Reading a series of nanobody variants against a Malassezia glutaredoxin-like protein

The target is a glutaredoxin-like protein from the yeast Malassezia, or possibly one domain of it. The binder is a 122-residue nanobody (VHH).

Target sequence: MARALSSCAQKPHLTLFTGTHCSLCDDMKEVLDTVRLTTPFTLALYNIRDDSAPNVKHWRRKYQYDIPVLHVRWGAARSEDDYGTELVRHRAEAGALAEALLRSRPSESQPSRV

Starting nanobody: QVQLQESGGGLVQPGGSLRLSCAASGFTSDRYIMSWVRQAPGEGREWVSSIAVRSGDTYYDDSVKGRFTIARDNVKNTLYLLMDSLKSDDTAVYYCTTMDISRSSYHSELVWGQGTQVTVSS

Predicted starting complex, target first:
């Protein structure tokens, strides 16, 4: 019983790499709250100071001097730590972030020839 | 300064249709995202649909996909939301919003209209 409903591209999934007591991270969350109302996404926080986080030693070593770092993934996660690709780090303005997010969307497929 | 004014809301039966309008003025370029956002009583604001003005690309929340159509009239600078197959779940105040995406100052530039009420009940 297959439905013929065409699915549009899903909302992108964003991961914000954060730490504790990070004012720049708080600023980025505020920007994301604004952007979400015009350019939709899901969001997960990854705290590089949480020793129980998946593969945390790798991400702490990579980003401990650069948080916040924002990644985007379009589509389903390929693995537990598939956080997609970096979109922006440190700071972002709402308009610039919205445009970057839209531009990161994979090209829509052309209508298929049947 | 960008200004937005919504209209076209009303009372409609389930399965009915409405067309919302958002008259817009004060744009200085075509580097904007225009959106519809709705808020039901006692709930947070929920994104419905967006259009990137320059590219014309459109985006929809899954709950409205196939039923709602966002469109823009370049001549009138008017944003539309064509709503078909309305359900009681669509009852909300609908807001038109816009964001300048060309280059942002240190302030967010999300502009809101006043909203228009849509009520779907039998």
């Amino acid at each position: 019983m297959a439905r013929a409903l065409s699915s549009c591209a899903q909302k992108p999934h964003l991961t914000l790499f954060t730490g504790t007591h990070c004012s720049l991270c708080d600023d980025m969350k505020e920007v994301l709250d604004t952007v979400r109302l015009t350019t939709p996404f899901t969001l997960a926080l990854y705290n590089i100071r949480d020793d129980s986080a998946p593969n945390v030693k790798h991400w702490r070593r990579k980003y401990q001097y650069d948080i916040p770092v924002l990644h985007v993934r379009w589509g389903a996660a390929r693995s537990e730590d598939d956080y997609g690709t970096e979109l922006v780090r440190h700071r972002a303005e709402a308009g610039a972030l919205a445009e970057a997010l839209l531009r990161s969307r994979p090209s829509e497929s052309q209508p298929s020839r049947v | 300064q960008v200004q937005l004014q919504e209209s076209g809301g009303g009372l409609v039966q389930p399965g009915g249709s409405l067309r919302l309008s958002c008259a817009a003025s004060g744009f200085t370029s075509d580097r904007y995202i225009m959106s519809w956002v709705r808020q039901a009583p006692g709930e947070g604001r929920e994104w419905v649909s967006s259009i990137a003005v320059r590219s014309g690309d459109t985006y929809y929340d899954d709950s409205v996909k196939g039923r709602f159509t966002i469109a823009r009239d370049n001549v009138k600078n008017t944003l539309y939301l064509l709503m078909d197959s309305l359900k009681s779940d669509d009852t909300a105040v609908y807001y038109c919003t816009t964001m300048d995406i060309s280059r942002s100052s240190y302030h967010s530039e999300l502009v809101w209209g006043q909203g228009t009420q849509v009520t779907v009940s039998s």

The site centres on two helical stretches of the target, one bearing T34, L37 and T38, the other running from A94 to R103. Loop residues such as P40, E93, R105 and E108 border them. Numbering is sequential along each chain and follows no antibody scheme. Every structure and binding effect described here is computed, not measured.

In the starting model, the nanobody's CDR3 spans both helices: M99 rests on target T34, T38, A94 and G95, I101 on target G95 and E99, and L110 on target T34 and L37. Further contacts come from R31 and I33 in CDR1, S50 and Y59 in CDR2, S104 in CDR3, and framework residues W47 and W112. Each design is made from the best one so far, called the baseline, and is compared with it.

1. The M99G variant is predicted to be a worse binder than the baseline. The CDR3 methionine reaches target T34 and T38 on one helix and A94 and G95 on the other, whereas the glycine variant cannot be placed reliably on the target. Removing the side chain probably empties a space between the helices. M99 stays.

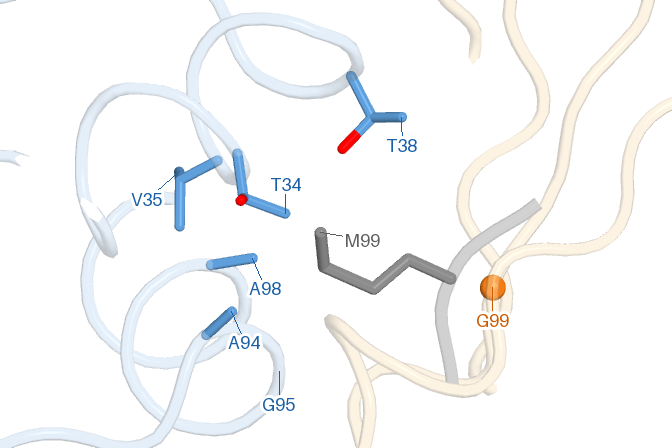
M99G near target T34, T38, A94 and G95, with the old side chain in gray, the new residue in orange and the target's residues in blue. The close-ups each come from a single predicted structure, whose polar contacts are dashed; only those that persist from model to model count as bonds in the text.

2. The I101L+S104Y variant is expected to bind the target about as well as the baseline. In CDR3, leucine keeps the contact with target G95 and trades E99 for A98, while tyrosine gives up the serine's contact with target E93. The nanobody shifts, so that its L110 gains target T38 and its I33 loses target L102. Gains and losses may cancel, and neither substitution is kept.

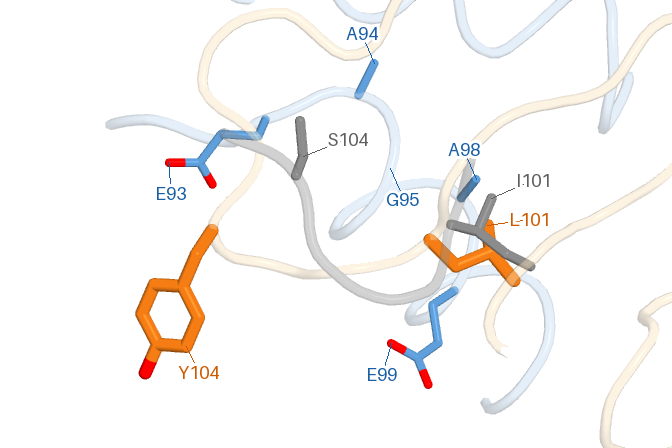
I101L+S104Y beside target E93, G95, A98 and E99.

3. With R31I+S50L on the nanobody, predicted binding is down against the baseline. R31 in CDR1 forms a salt bridge with target E99, and S50 in CDR2 hydrogen-bonds to the backbone of target T38. Hydrocarbon side chains can do neither, and the variant has no dependable modelled position. Either substitution could be responsible, and both are dropped.

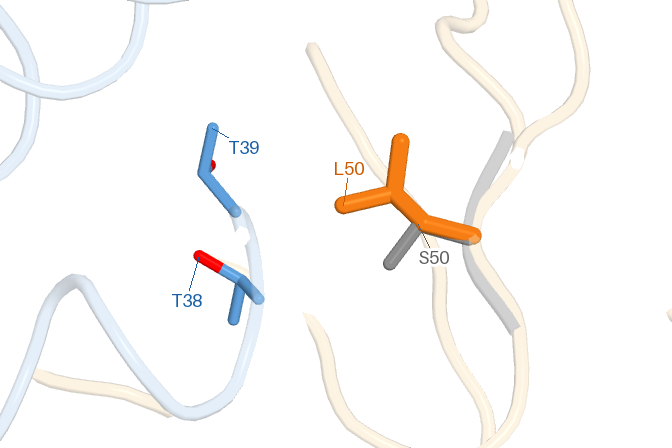
S50L near target T38 and T39, with the variant laid onto the earlier design's pose.

4. D100R yields a nanobody that is modelled to grip the target far more firmly than the baseline. Both side chains at this CDR3 position only graze target G95, so direct contact does not explain the gain. The whole nanobody resettles: V37 meets target T38, W47 gains target L102, and Y59 moves from target R105 to R103. Meanwhile I33 loses target L102, and S50 its hydrogen bond to target T38. The effect may be indirect, through the shape of the loop. This design becomes the baseline.

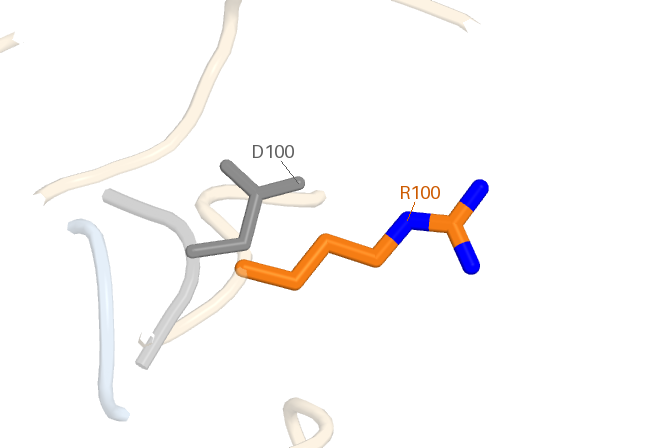
D100R, with no target residue near enough to be drawn.

5. Variant L110W behaves in the predictions as a severely compromised binder. The CDR3 leucine lies against target L37 and T38, and with tryptophan no convincing complex emerges. A large, rigid indole ring probably finds too little room against this helix. The baseline is unchanged.

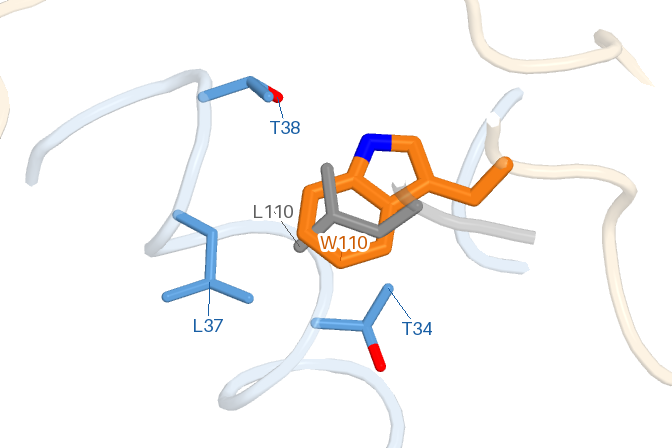
L110W facing target T34, L37 and T38.

6. The R31N+L110P variant is a better predicted binder than the baseline. R31 has no stable partner on the target in this baseline, and asparagine finds none either. Proline keeps the leucine's contacts with target L37 and T38. Elsewhere, nanobody V37 loses target T38, M99 loses target T34, and K65 loses a salt bridge with target E108, so the contacts do not account for the gain. Proline may help by stiffening the end of CDR3, but its share cannot be separated from that of R31N. Both are carried forward.

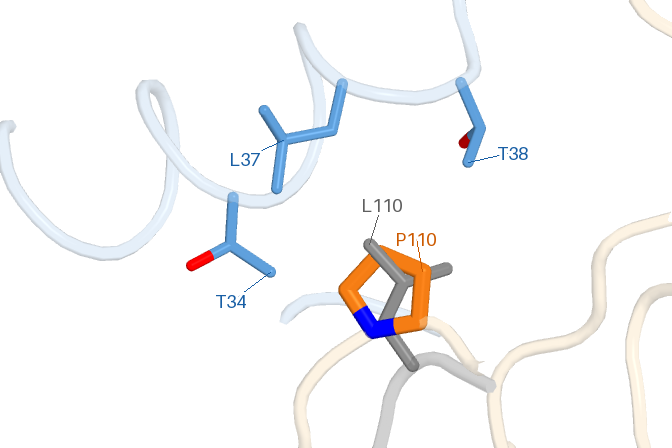
L110P facing target T34, L37 and T38.

7. The I101T variant is computed to bind the target better than the baseline. Isoleucine covers target G95, A96 and E99, while threonine keeps only G95 and A96. Nanobody M99 gains contact with target T38, although backbone hydrogen bonds from Y60 to target R105 and from S102 to target E93 disappear. Threonine is beta-branched like isoleucine but smaller and more polar, which may suit a shallow patch flanked by glutamates. I101T joins the baseline.

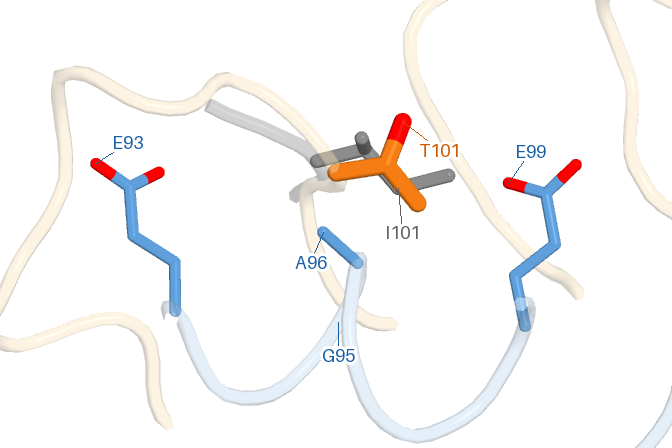
I101T among target E93, G95, A96 and E99.

8. R103N on the nanobody leaves predicted binding level with the baseline. The CDR3 arginine only brushes target E93, whereas the asparagine variant makes a backbone hydrogen bond to it. Such a bond may do little more than replace one with water. The substitution is not kept.

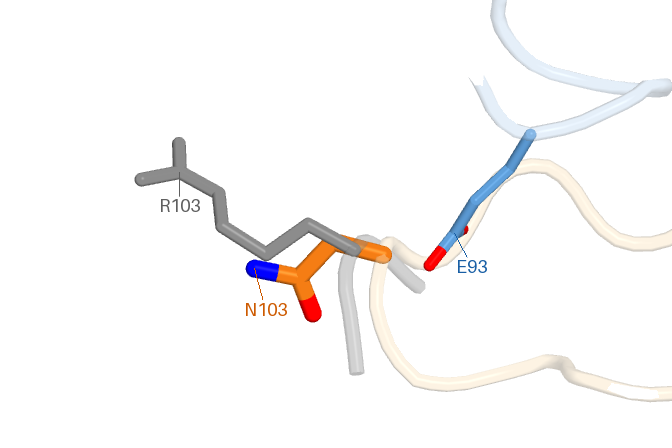
Nanobody substitution R103N next to target E93.

9. Y106R yields a nanobody expected to hold the target about as firmly as the baseline. The pose shifts, and the tyrosine's glancing contact with target R91 gives way to an equally faint one between arginine and target E93. Despite the opposite charges, no salt bridge appears at this CDR3 position. Y106 stays.

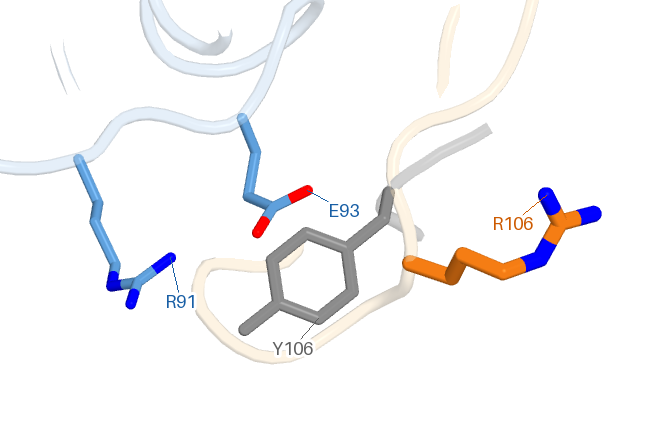
Y106R near target R91 and E93.

10. Variant Y59F is modelled as a binder equivalent to the baseline. Either ring in CDR2 lies against target L102 and R103, which suggests that the hydroxyl matters little. Nanobody D57 also gains packing and a salt bridge with target R103, without a net benefit. The baseline keeps Y59.

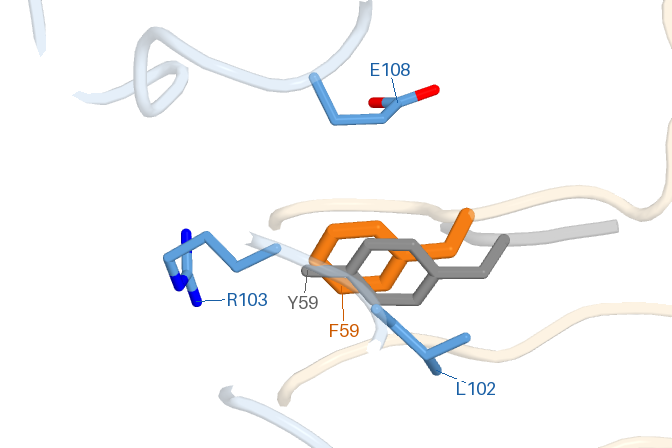
Y59F beside target L102, R103 and E108.

11. The I33H variant is predicted to be a far worse binder than the baseline. The CDR1 isoleucine sits against target E99, and the histidine variant has no trustworthy placement. A neighbouring glutamate does not necessarily call for a polar partner: its side chain also has a hydrocarbon stretch, and a flat imidazole may fit there poorly. I33 stays.

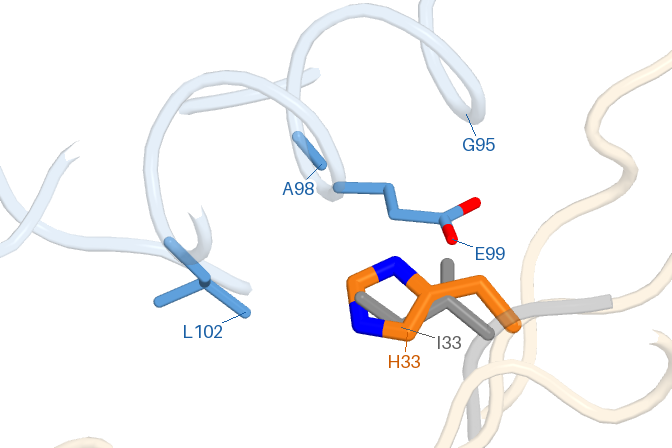
I33H near target G95, A98, E99 and L102.

12. The R100S variant is computed to bind about as well as the baseline. Serine, like arginine, only skims target G95 and A96. Neither the length nor the charge of arginine seems necessary in this background, so the gain in design 4 may owe more to the removal of aspartate. R100 is retained.

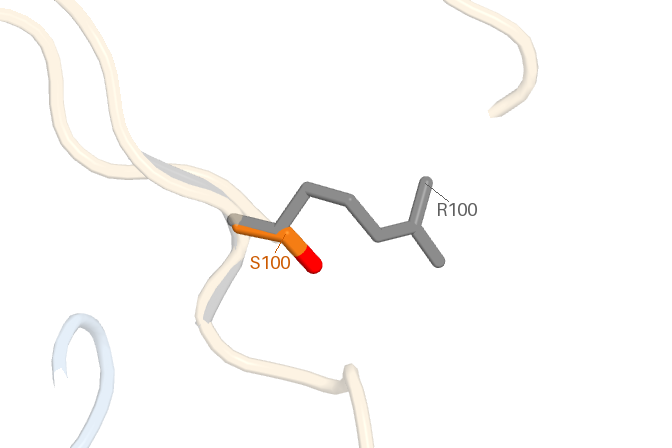
R100S, with no target residue within drawing distance.

13. With S102D+S105D on the nanobody, predicted binding is flat against the baseline. Both CDR3 serines lie at the fringe of target E93. D102 remains there, while D105 has no lasting contact. Nanobody D62 also comes close to the like-charged target E108. The added negative charge is tolerated, probably because these positions are peripheral, but neither substitution is kept.

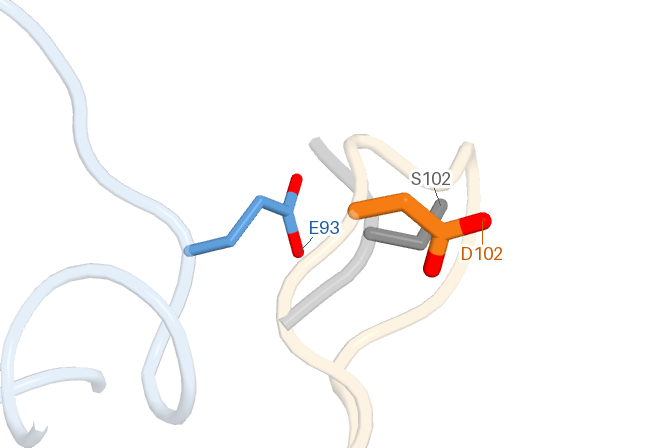
S102D next to target E93.

14. T101N yields a nanobody that is modelled to grip the target far less firmly than the baseline. Threonine's packing on target G95 and A96 is replaced by contact with target E93 and hydrogen bonds to E93 and the A96 backbone. As the nanobody shifts, I33 gains target A98 and Y60 regains its backbone hydrogen bond to target R105, but W112 leaves target L37 and D57 approaches the like-charged target E99. The new bonds apparently fail to repay the lost packing and the repulsion. T101 stays.

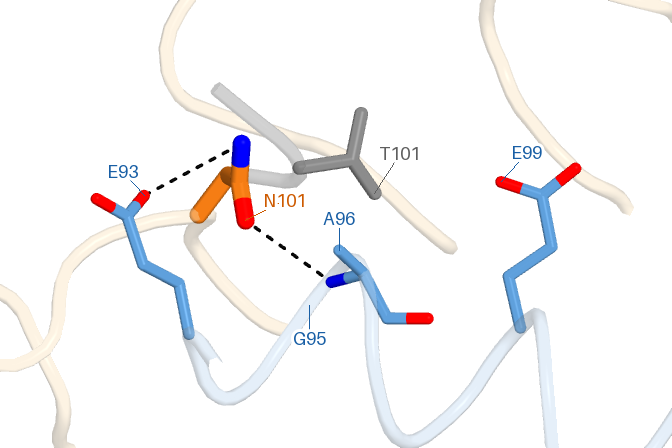
T101N among target E93, G95, A96 and E99.

15. Variant I33V behaves as a much weaker binder in the predictions. Valine still rests on target E99, and nanobody Y60 gains a backbone hydrogen bond to target R105, so the contacts leave the drop unexplained. Taken with I33H, the result suggests that this position needs isoleucine's particular size and shape, since losing one methylene group is costly. The baseline stands.

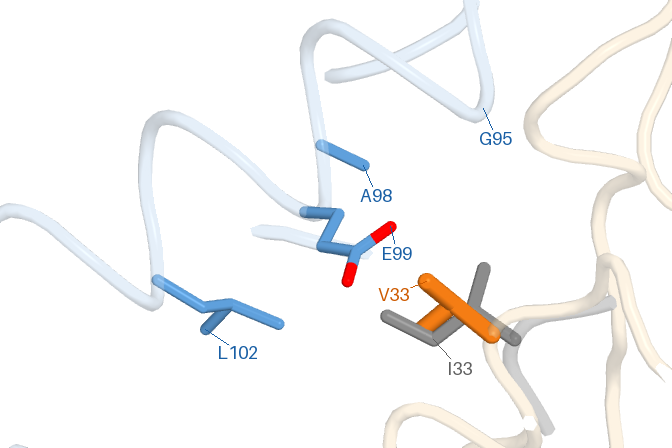
I33V near target G95, A98, E99 and L102.

16. The S50V+T101S variant is a far worse predicted binder than the baseline. Valine packs against target L102, which S50 hardly reaches, but S101 keeps only faint contact with target E93, G95, A96 and E99. In the shifted pose, nanobody I33 gains target A98, and S35 meets target T38 and hydrogen-bonds to its backbone. However, W47 loses target L102, Y59 loses target R103, and D62 loses its salt bridge with target R105. Extra bulk at position 50, the missing methyl at 101, or both could be the cause. Neither substitution is kept.

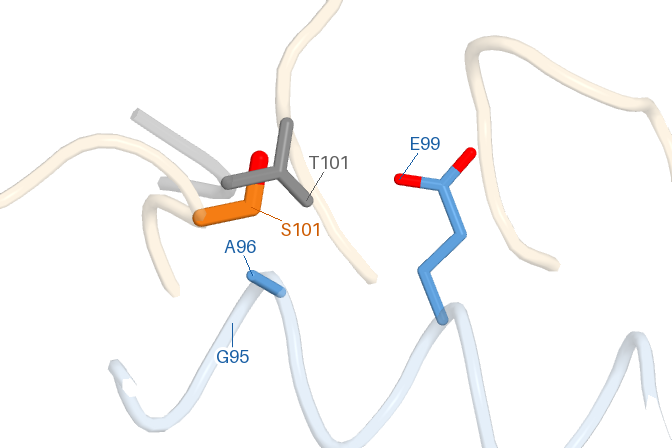
T101S beside target G95, A96 and E99.

17. The R100E+S102K variant is expected to bind about as well as the baseline. Before and after, nanobody position 100 only grazes target G95 and A96, and position 102 only grazes target E93. Reversing the charge at 100 with no evident cost agrees with R100S, although the lysine could be compensating. The baseline is unchanged.

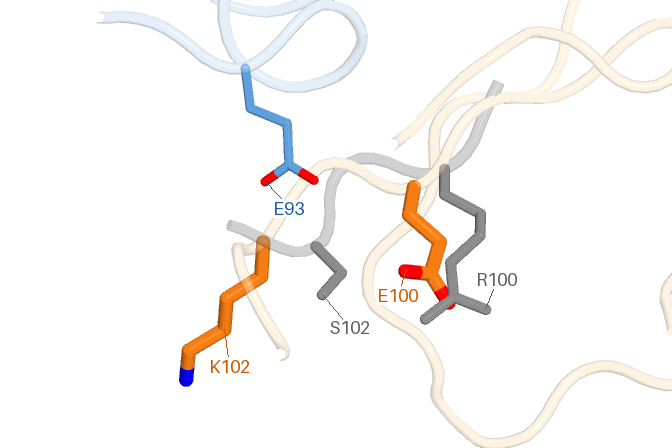
R100E+S102K, shown with target E93.

The best design overall is design 7, which carries R31N+D100R+I101T+L110P. It is predicted to bind far better than the starting nanobody, and its interface is modelled with confidence.

Final nanobody: QVQLQESGGGLVQPGGSLRLSCAASGFTSDNYIMSWVRQAPGEGREWVSSIAVRSGDTYYDDSVKGRFTIARDNVKNTLYLLMDSLKSDDTAVYYCTTMRTSRSSYHSEPVWGQGTQVTVSS

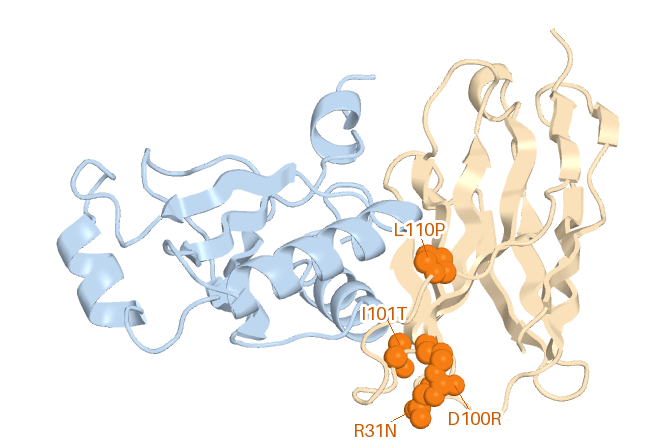
The whole final complex, with the target in pale blue, the nanobody in pale orange and the side chains that differ from the start as orange spheres.

The predictions favor a binder that fits closely against both target helices. On one side, nanobody P110 and W112 cover target L37 and T38, and T97 also meets T38. In the middle, M99 links target T38 to A94 and G95, and W47 spans target T38, P40 and L102. On the other side, T101 sits on target G95 and A96, I33 and A52 on target E99, and Y59 on target L102 and R103. Framework D62 and K65 form salt bridges in the final model with target R105 and E108, respectively.

The clearest predicted preferences are for isoleucine at nanobody position 33, a space-filling side chain such as methionine at 99, and the small, branched threonine at 101. Position 59 accepts tyrosine or phenylalanine. Position 110 suits a compact nonpolar residue, with proline favored when paired with N31. At 100, arginine and serine serve alike, while aspartate is disfavored. Positions 102 to 106 tolerate the substitutions tried and gain nothing from them.

The predictions argue against glycine at 99, histidine or valine at 33, asparagine at 101 and tryptophan at 110. Larger hydrophobic residues at 50, isoleucine at 31 and serine at 101 are also suspect, though each appears only in a pair. At this site, preserving close packing is favored over adding hydrogen bonds or charges around the edge.